# Mutating a minibinder against a bacterial negative regulator of sigma-B

The target is a bacterial negative regulator of sigma-B (phosphoserine phosphatase).

Target sequence: MSDPPAPRQAVIEWGWAGRALEEPSGDAHAVVECRGGAVVALLDGLGHGFEAAEASRAAIPVIEAHAGEPVDALVQRCHEALRKTRGAVMSVAWFDVLDSSLTWVGVGNVDCVLIRALRIGQSRNEAISTRGGVVGYRLPSLRVDRIAVSRGDVLVMATDGIRSTFGAGVSPHAAAQEIAESVLTGYAKGNDDAHVVVARYLGADP

Starting binder sequence: MDREIRDLIDYARSFERQLRKFLRRLRRALRDGDLEGAREIAESLPELIEAARMLIEELEERIREVERQ

Co-folded model of the target and the binder:
Amino acid sequence: MSDPPAPRQAVIEWGWAGRALEEPSGDAHAVVECRGGAVVALLDGLGHGFEAAEASRAAIPVIEAHAGEPVDALVQRCHEALRKTRGAVMSVAWFDVLDSSLTWVGVGNVDCVLIRALRIGQSRNEAISTRGGVVGYRLPSLRVDRIAVSRGDVLVMATDGIRSTFGAGVSPHAAAQEIAESVLTGYAKGNDDAHVVVARYLGADP
Amino acid sequence: MDREIRDLIDYARSFERQLRKFLRRLRRALRDGDLEGAREIAESLPELIEAARMLIEELEERIREVERQ
Repeated sequence: MSDPPAPRQAVIEWGWAGRALEEPSGDAHAVVECRGGAVVALLDGLGHGFEAAEASRAAIPVIEAHAGEPVDALVQRCHEALRKTRGAVMSVAWFDVLDSSLTWVGVGNVDCVLIRALRIGQSRNEAISTRGGVVGYRLPSLRVDRIAVSRGDVLVMATDGIRSTFGAGVSPHAAAQEIAESVLTGYAKGNDDAHVVVARYLGADP
Repeated sequence: MDREIRDLIDYARSFERQLRKFLRRLRRALRDGDLEGAREIAESLPELIEAARMLIEELEERIREVERQ
């Protein structure tokens, strides 16, 4: 059950940008801050228009209701919820403030890149792998990957309407919303729904 | 174009895009000598192929529905 009082400090700074090839968009996101962390998810419903949107949006209340559960459990719940839909691909990640980690699972072609905040002499984009499959139809073996994160590190998720090279264009010091808009403007392919979610880890206080 | 036919095309294209992306990643991993990465990609391909089989069955049913109109 979520904590009624708002947290005194946010776990993440986040933003998003998107556009539909034809309304409604088949892409959808969920971002939920809760005790101990934050979940960030991006879904891409198969097809375009109403049926794709139905698929991707059916997952949103599931993720919101179960935020804080392990990411593979969230994917399994989404799988059951999407069984009678056109299906979707998705990536979901959890920022954990207790140990400053990011765990994630990806099914299909929603790309994720972690961009490290610059400390003098360090800068590296880390692509986060996904496995093939379709939520609602067939899941791969779900492997939860885990990586350490530091304050200021930026996670960027993008649906397949965004060119996979988008990480090269990210300035990790810009506001999350500015990053999302810049990625959409500079990397949208123009032939599909496009959606970008950006989350900067703000961490627990030192 | 009939809305039902357009929907079928878009649905098939979504799968095609995923399959093409994973095959490109597999080719790149092999070309770069990243055998561990290639193995991981290849291990998920059977489930993606099974999803394609299920998609084809649904498309066949939808085509049959359009033909009955």

All structures here are computed, and every verdict rests on a predicted interface score, not a measured affinity.

Step 1. The binder receives R to Y at position 3, F to I at position 22 and E to F at position 58, and comes out far behind the start in the prediction. Originally, F22 in helix 1 rests on target G108 and the T130 to G132 loop, while E58 in helix 2 hydrogen-bonds to target Y137. Either loss could matter, but the variant cannot be placed reliably, so the cause stays open.

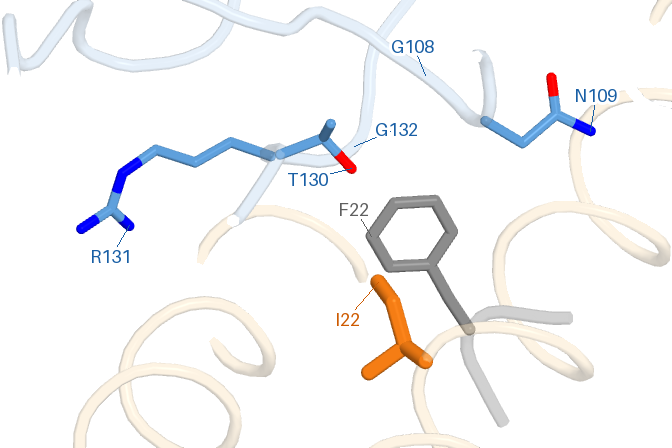
F to I at binder position 22 is shown near target G108, R131 and G132, with the old side chain gray, the new one orange and target residues blue. Dashes in these pictures mark polar contacts in a single prediction; the description keeps to bonds found in a majority of the models.

Step 2. Q to D at binder position 18 is disfavored by the calculation. Q18 lies against target G108 and N109 and hydrogen-bonds to the backbone of target G133. No dependable pose emerges for the variant, but aspartate is shorter, charged and unable to donate a side-chain hydrogen bond, which plausibly makes it a poor substitute.

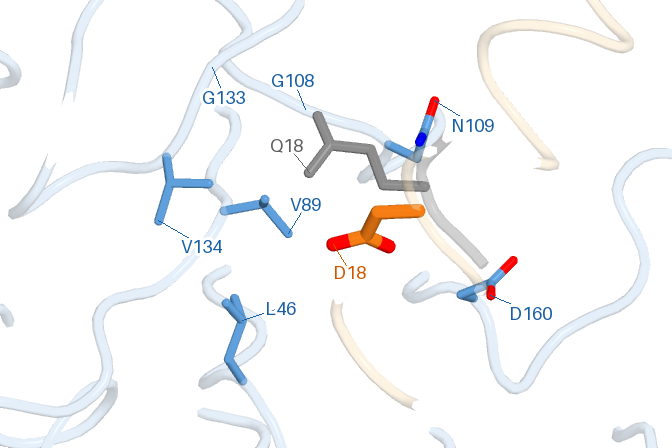
Q to D at binder position 18 appears among target G108, N109, G133 and D160.

Step 3. With D to E at position 10, E to F at position 43 and E to H at position 47, the binder is far inferior by the score. In the current lead, D10 meets target G47 and H48, E43 only grazes target R131, and E47 forms a salt bridge with target R138. Losing that bridge is one possible cause, though the new placement is too uncertain to tell.

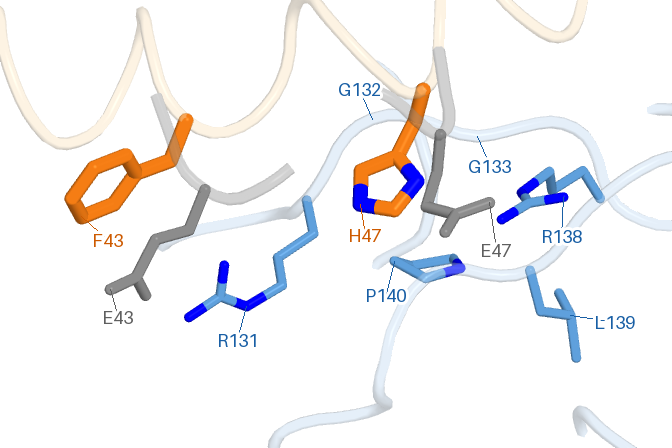
E to H at binder position 47 and E to F at position 43 are drawn with target R131, R138 and P140.

Step 4. R to H at binder position 17 comes out behind in the prediction. R17 reaches from helix 1 to pair with target D192 and hydrogen-bond to the target backbone at N191. The shorter, mostly neutral histidine merely brushes target N109 and D160, so it probably gives up those interactions with little in return.

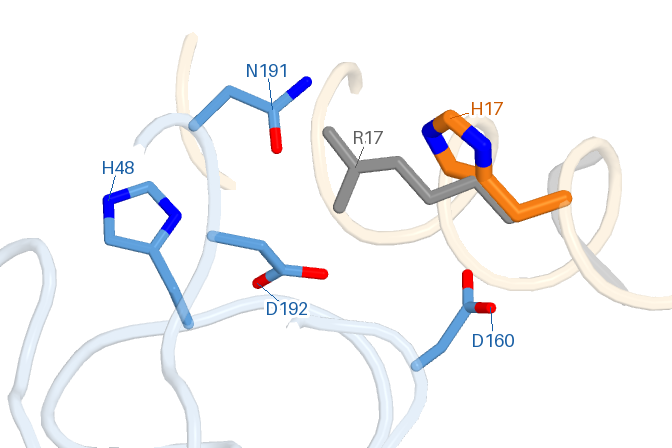
R to H at binder position 17 is shown with target D160, N191 and D192.

Step 5. R to N at binder position 6 leaves the score about level and is not kept. The salt bridge from R6 to target E22 disappears, and asparagine finds no lasting partner. That bridge apparently contributes little, as is common for charge pairs that compete with water.

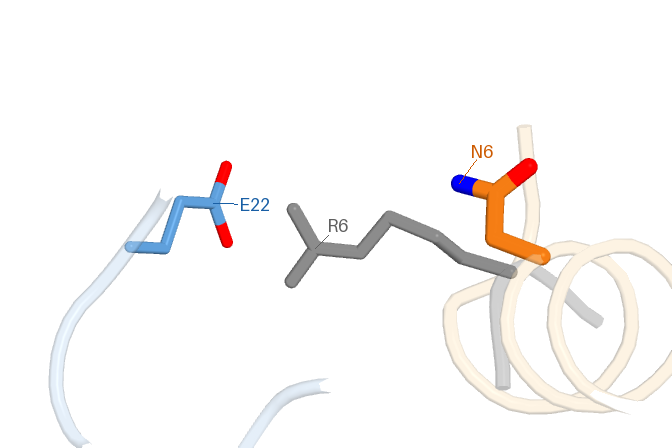
R to N at binder position 6 is shown beside target E22.

Step 6. Y to W at position 11, R to H at position 17 and E to Y at position 50 make the binder inferior by the score. W11 keeps tyrosine's contacts with target L46 and R86 and adds a hydrogen bond to the R86 backbone. Y50 stays on target R138, but binder A51 and M54 lose it. Since H17 is already unfavorable alone, neither new aromatic at 11 or 50 can be judged separately.

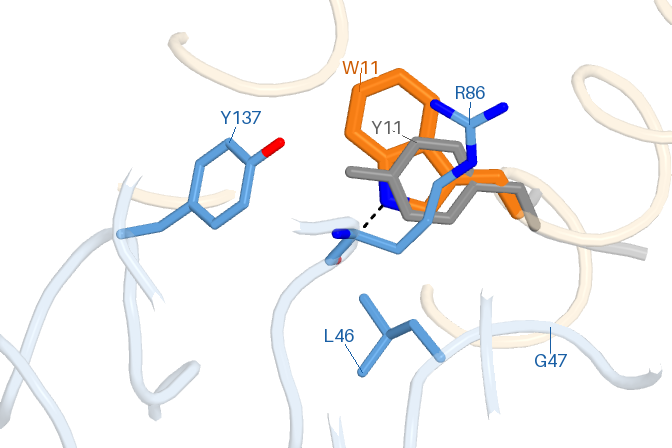
Y to W at binder position 11 appears with target L46, R86 and Y137.

Step 7. The binder takes R to T at position 17, L to N at position 48 and E to I at position 50, and roughly ties with the start, which remains the current lead. T17 lacks the bridge to target D192, I50 leaves target R138, and N48 hydrogen-bonds to the target backbone at G132. The binder also shifts, pairing its D10 with target R86. Gains may offset losses, so arginine at 17 does not appear indispensable.

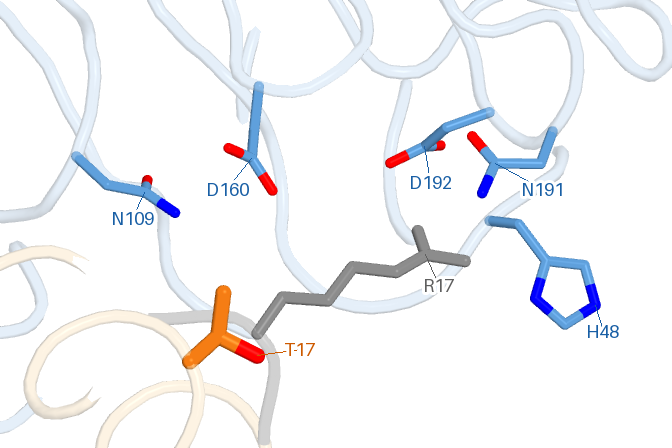
R to T at binder position 17 is drawn with target N109, D160 and D192.

Step 8. Y to Q at binder position 11 is strongly favored by the calculation and gives the new current lead. Y11 lies on target L46 and R86 and hydrogen-bonds to target Y137; Q11 instead fits against L46 and Y137 and bonds to the R86 backbone. The binder repositions, so that its D10 pairs with target R86 and its D7 moves away from the like-charged target E51. The slimmer polar side chain probably permits this seating, which seems to outweigh a lost hydrogen bond between binder S14 and target G47.

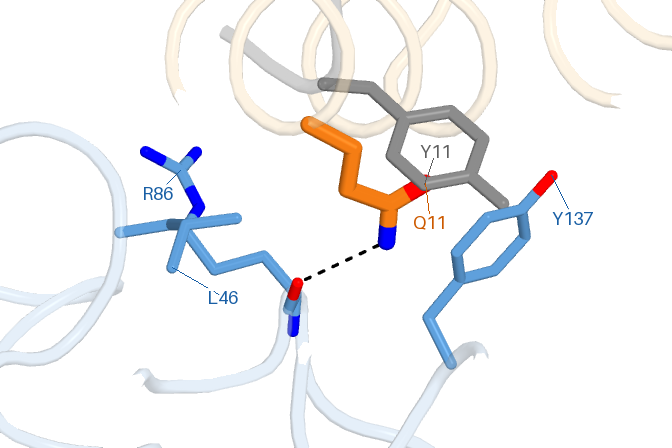
Y to Q at binder position 11 is shown with target L46, R86 and Y137, the old binder overlaid on the new pose.

Step 9. R to E at position 3, Q to M at position 11 and S to H at position 14 put the binder far behind the current lead in the prediction. R3's salt bridge with target E54 gives way to an acid near target E51. M11 still touches target L46 but loses the bond to the target R86 backbone, and the bulkier H14 reaches target V89. Binder D10 also loses its bridge to R86. Repulsion, lost bonds and crowding could each contribute.

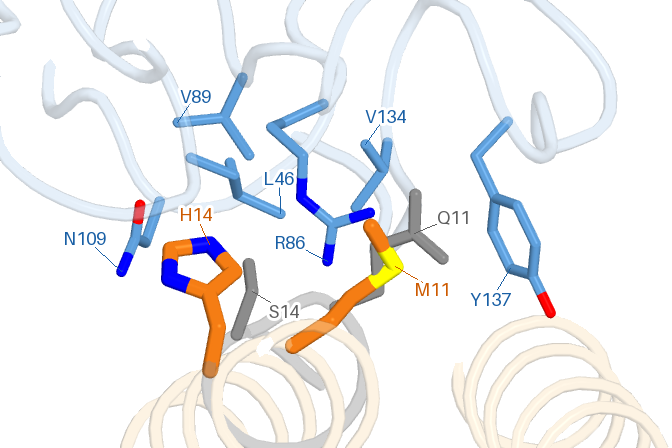
Q to M at binder position 11 and S to H at position 14 appear with target L46, R86, V89 and Y137.

Step 10. The calculation strongly disfavors E to K at binder position 47. In the current lead, E47 pairs with target R131, rests on target P140 and S141, and hydrogen-bonds to both the backbone and side chain of S141. Lysine cannot accept hydrogen bonds through its charged amine and would bring a like charge toward R131. This is a likely explanation, although the variant has no trustworthy pose.

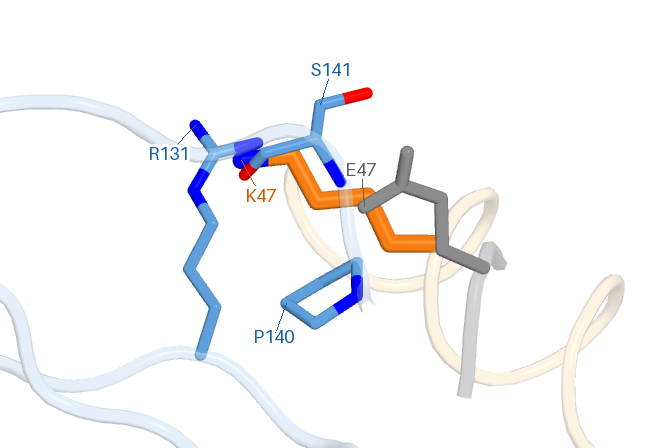
E to K at binder position 47 is shown with target R131, P140 and S141, the variant overlaid on the earlier pose.

Step 11. A binder with L to Y at position 8, F to T at position 15 and M to D at position 54 is inferior by the score. F15 covers target G133, V134 and Y137, whereas the small T15 hardly reaches V134. Position 8 stays marginal, and D54 gains a salt bridge with target R138. Lost aromatic packing is the likeliest cost, though it is not tested alone.

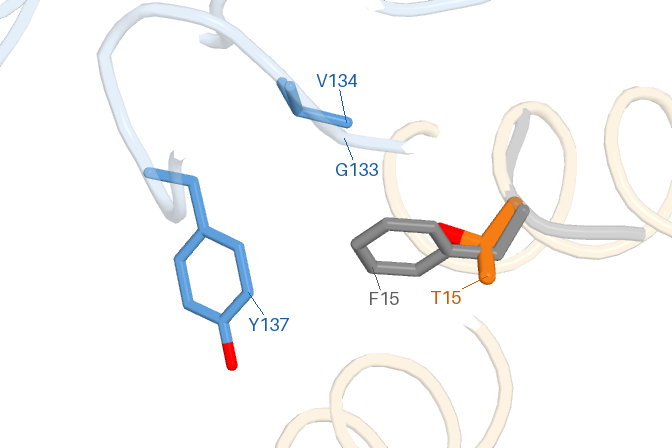
F to T at binder position 15 is drawn with target G133, V134 and Y137.

Step 12. R to K at binder position 3 makes essentially no difference to the score and is not carried forward. Lysine keeps the positive charge but trades the bridge with target E54 for a glancing contact with target E51, suggesting that this particular bridge is dispensable.

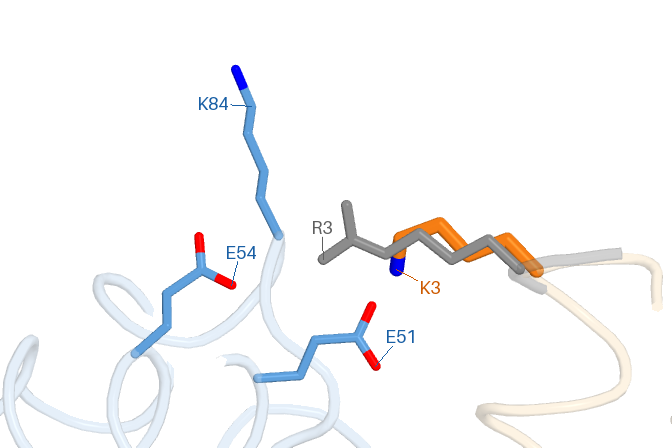
R to K at binder position 3 appears near target E51, E54 and K84.

Step 13. With R to E at position 6, L to R at position 8 and L to A at position 55, the binder comes out ahead in the prediction, and all three mutations enter the current lead. R6 sits near the similarly positive target R86, whereas E6 forms a salt bridge with it. R8 lies against target Y137, which L8 scarcely reaches, and A55 preserves leucine's contact with that ring. Turning repulsion into attraction is an appealing explanation, but the credit cannot be divided. The gain comes even though binder E47 loses its bridge to target R131.

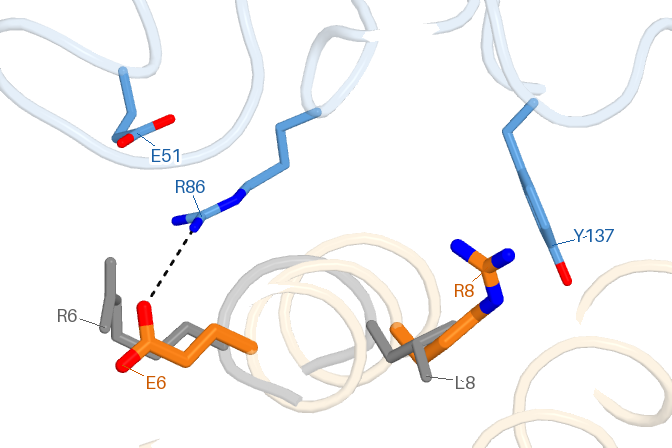
R to E at binder position 6 and L to R at position 8 are shown with target E51, R86 and Y137.

Step 14. K to Q at position 21, E to S at position 40 and E to H at position 47 leave the binder far inferior by the score. Neutral Q21 lacks lysine's salt bridges with target D111 and D160. Position 47 abandons target P140 and S141 for R86 and Y137, while S40 bonds to the target backbone at G132. The changed pose suggests that removing anchors from both helices unseats the binder.

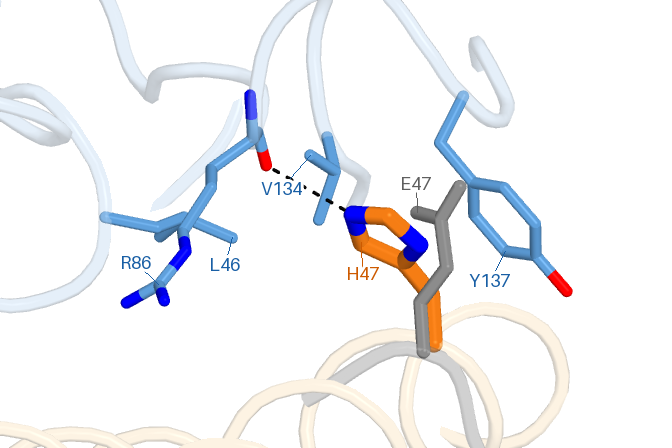
E to H at binder position 47 is drawn with target L46, R86, V134 and Y137, the old binder overlaid on the new pose.

Step 15. The calculation disfavors a binder carrying D to F at position 7, R to I at position 17 and E to Q at position 47. F7 touches target T85 and R86 but cannot keep aspartate's bridge to R86. Q47 bonds to the target backbone at G132 instead of to S141. Position 17 makes little contact before or after, so the two lost acids are the more plausible causes.

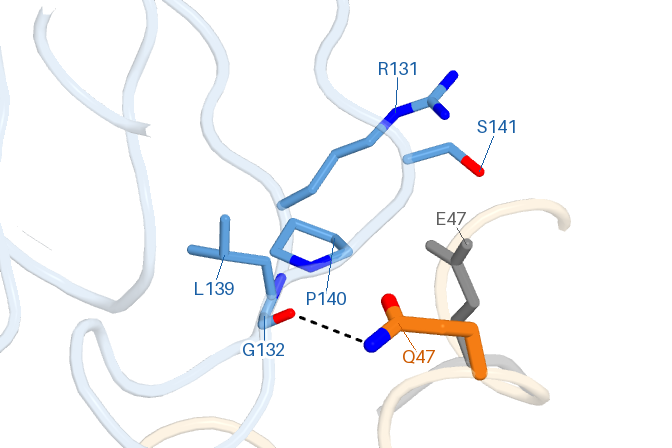
E to Q at binder position 47 appears with target G132, P140 and S141.

Step 16. E to D at binder position 58 comes out about even in the prediction, and the current lead stands. The shorter acid loses packing against target Y137 but keeps the hydrogen bond, so the extra length seems to add little.

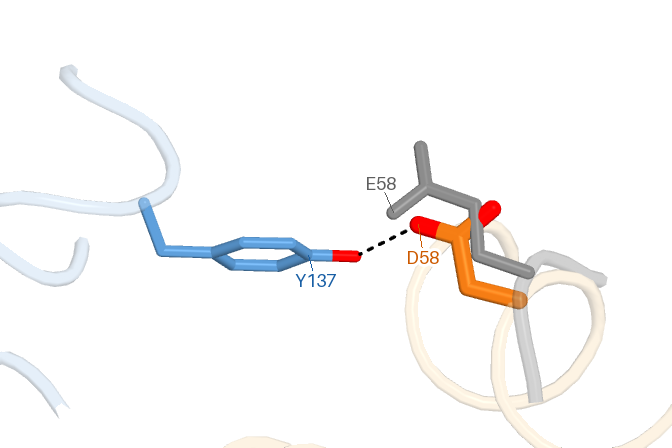
E to D at binder position 58 is shown beside target Y137.

Step 17. R to N at position 3, E to K at position 40 and E to N at position 58 put the binder behind in the prediction. N3 loses the bridge that R3 now makes with target E51, K40 loses a faint contact with target R143, and N58 keeps the hydrogen bond to target Y137. All three mutations alter charge, but these modest contact changes do not clearly explain the result.

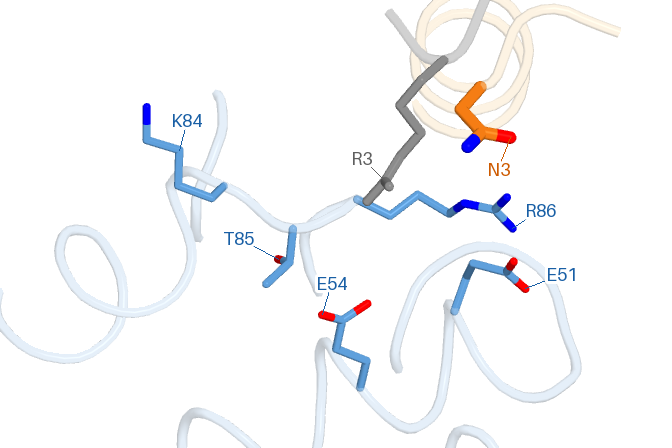
R to N at binder position 3 is drawn with target E51, E54 and R86.

The best design overall is the one from step 13, far superior to the start by the score and with a confidently predicted interface. It carries R to E at position 6, L to R at position 8, Y to Q at position 11 and L to A at position 55.

Final binder sequence: MDREIEDRIDQARSFERQLRKFLRRLRRALRDGDLEGAREIAESLPELIEAARMAIEELEERIREVERQ

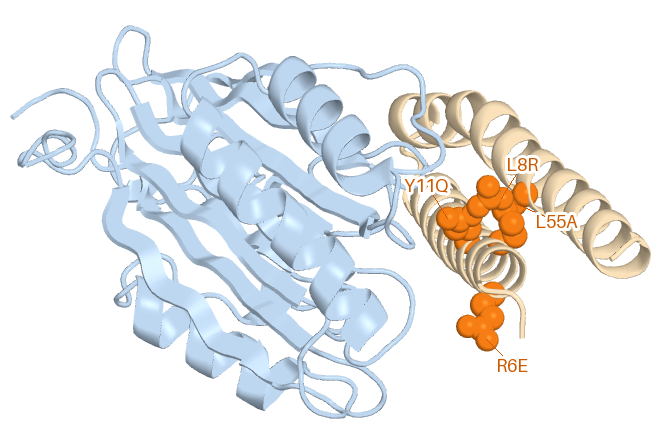
The whole final complex is shown with the target pale blue, the binder pale orange and the side chains that differ from the start as orange spheres.

Along binder helix 1, the predictions most clearly favor glutamine at position 11, fitted against target L46 and Y137 and bonded to the R86 backbone. They also prefer glutamine to aspartate at position 18, beside target G108, N109 and G133. Combined mutations give weaker support for acids at binder positions 6, 7 and 10 around target R86, phenylalanines at 15 and 22 over the target loop from R131 to Y137, and a positive side chain at 21 facing target D111 and D160.

On helix 2, the predictions favor glutamate at binder position 47, hydrogen-bonded to target S141, and accept either acid at 58 beside target Y137. They argue against lysine at 47 and, less directly, against shrinking F15, neutralizing K21 or E47, and placing an acid at binder position 3 near target E51. Some salt bridges near the binder's N-terminus can be lost at little predicted cost, so the contacts to protect first are those that seat both helices on the target's loops.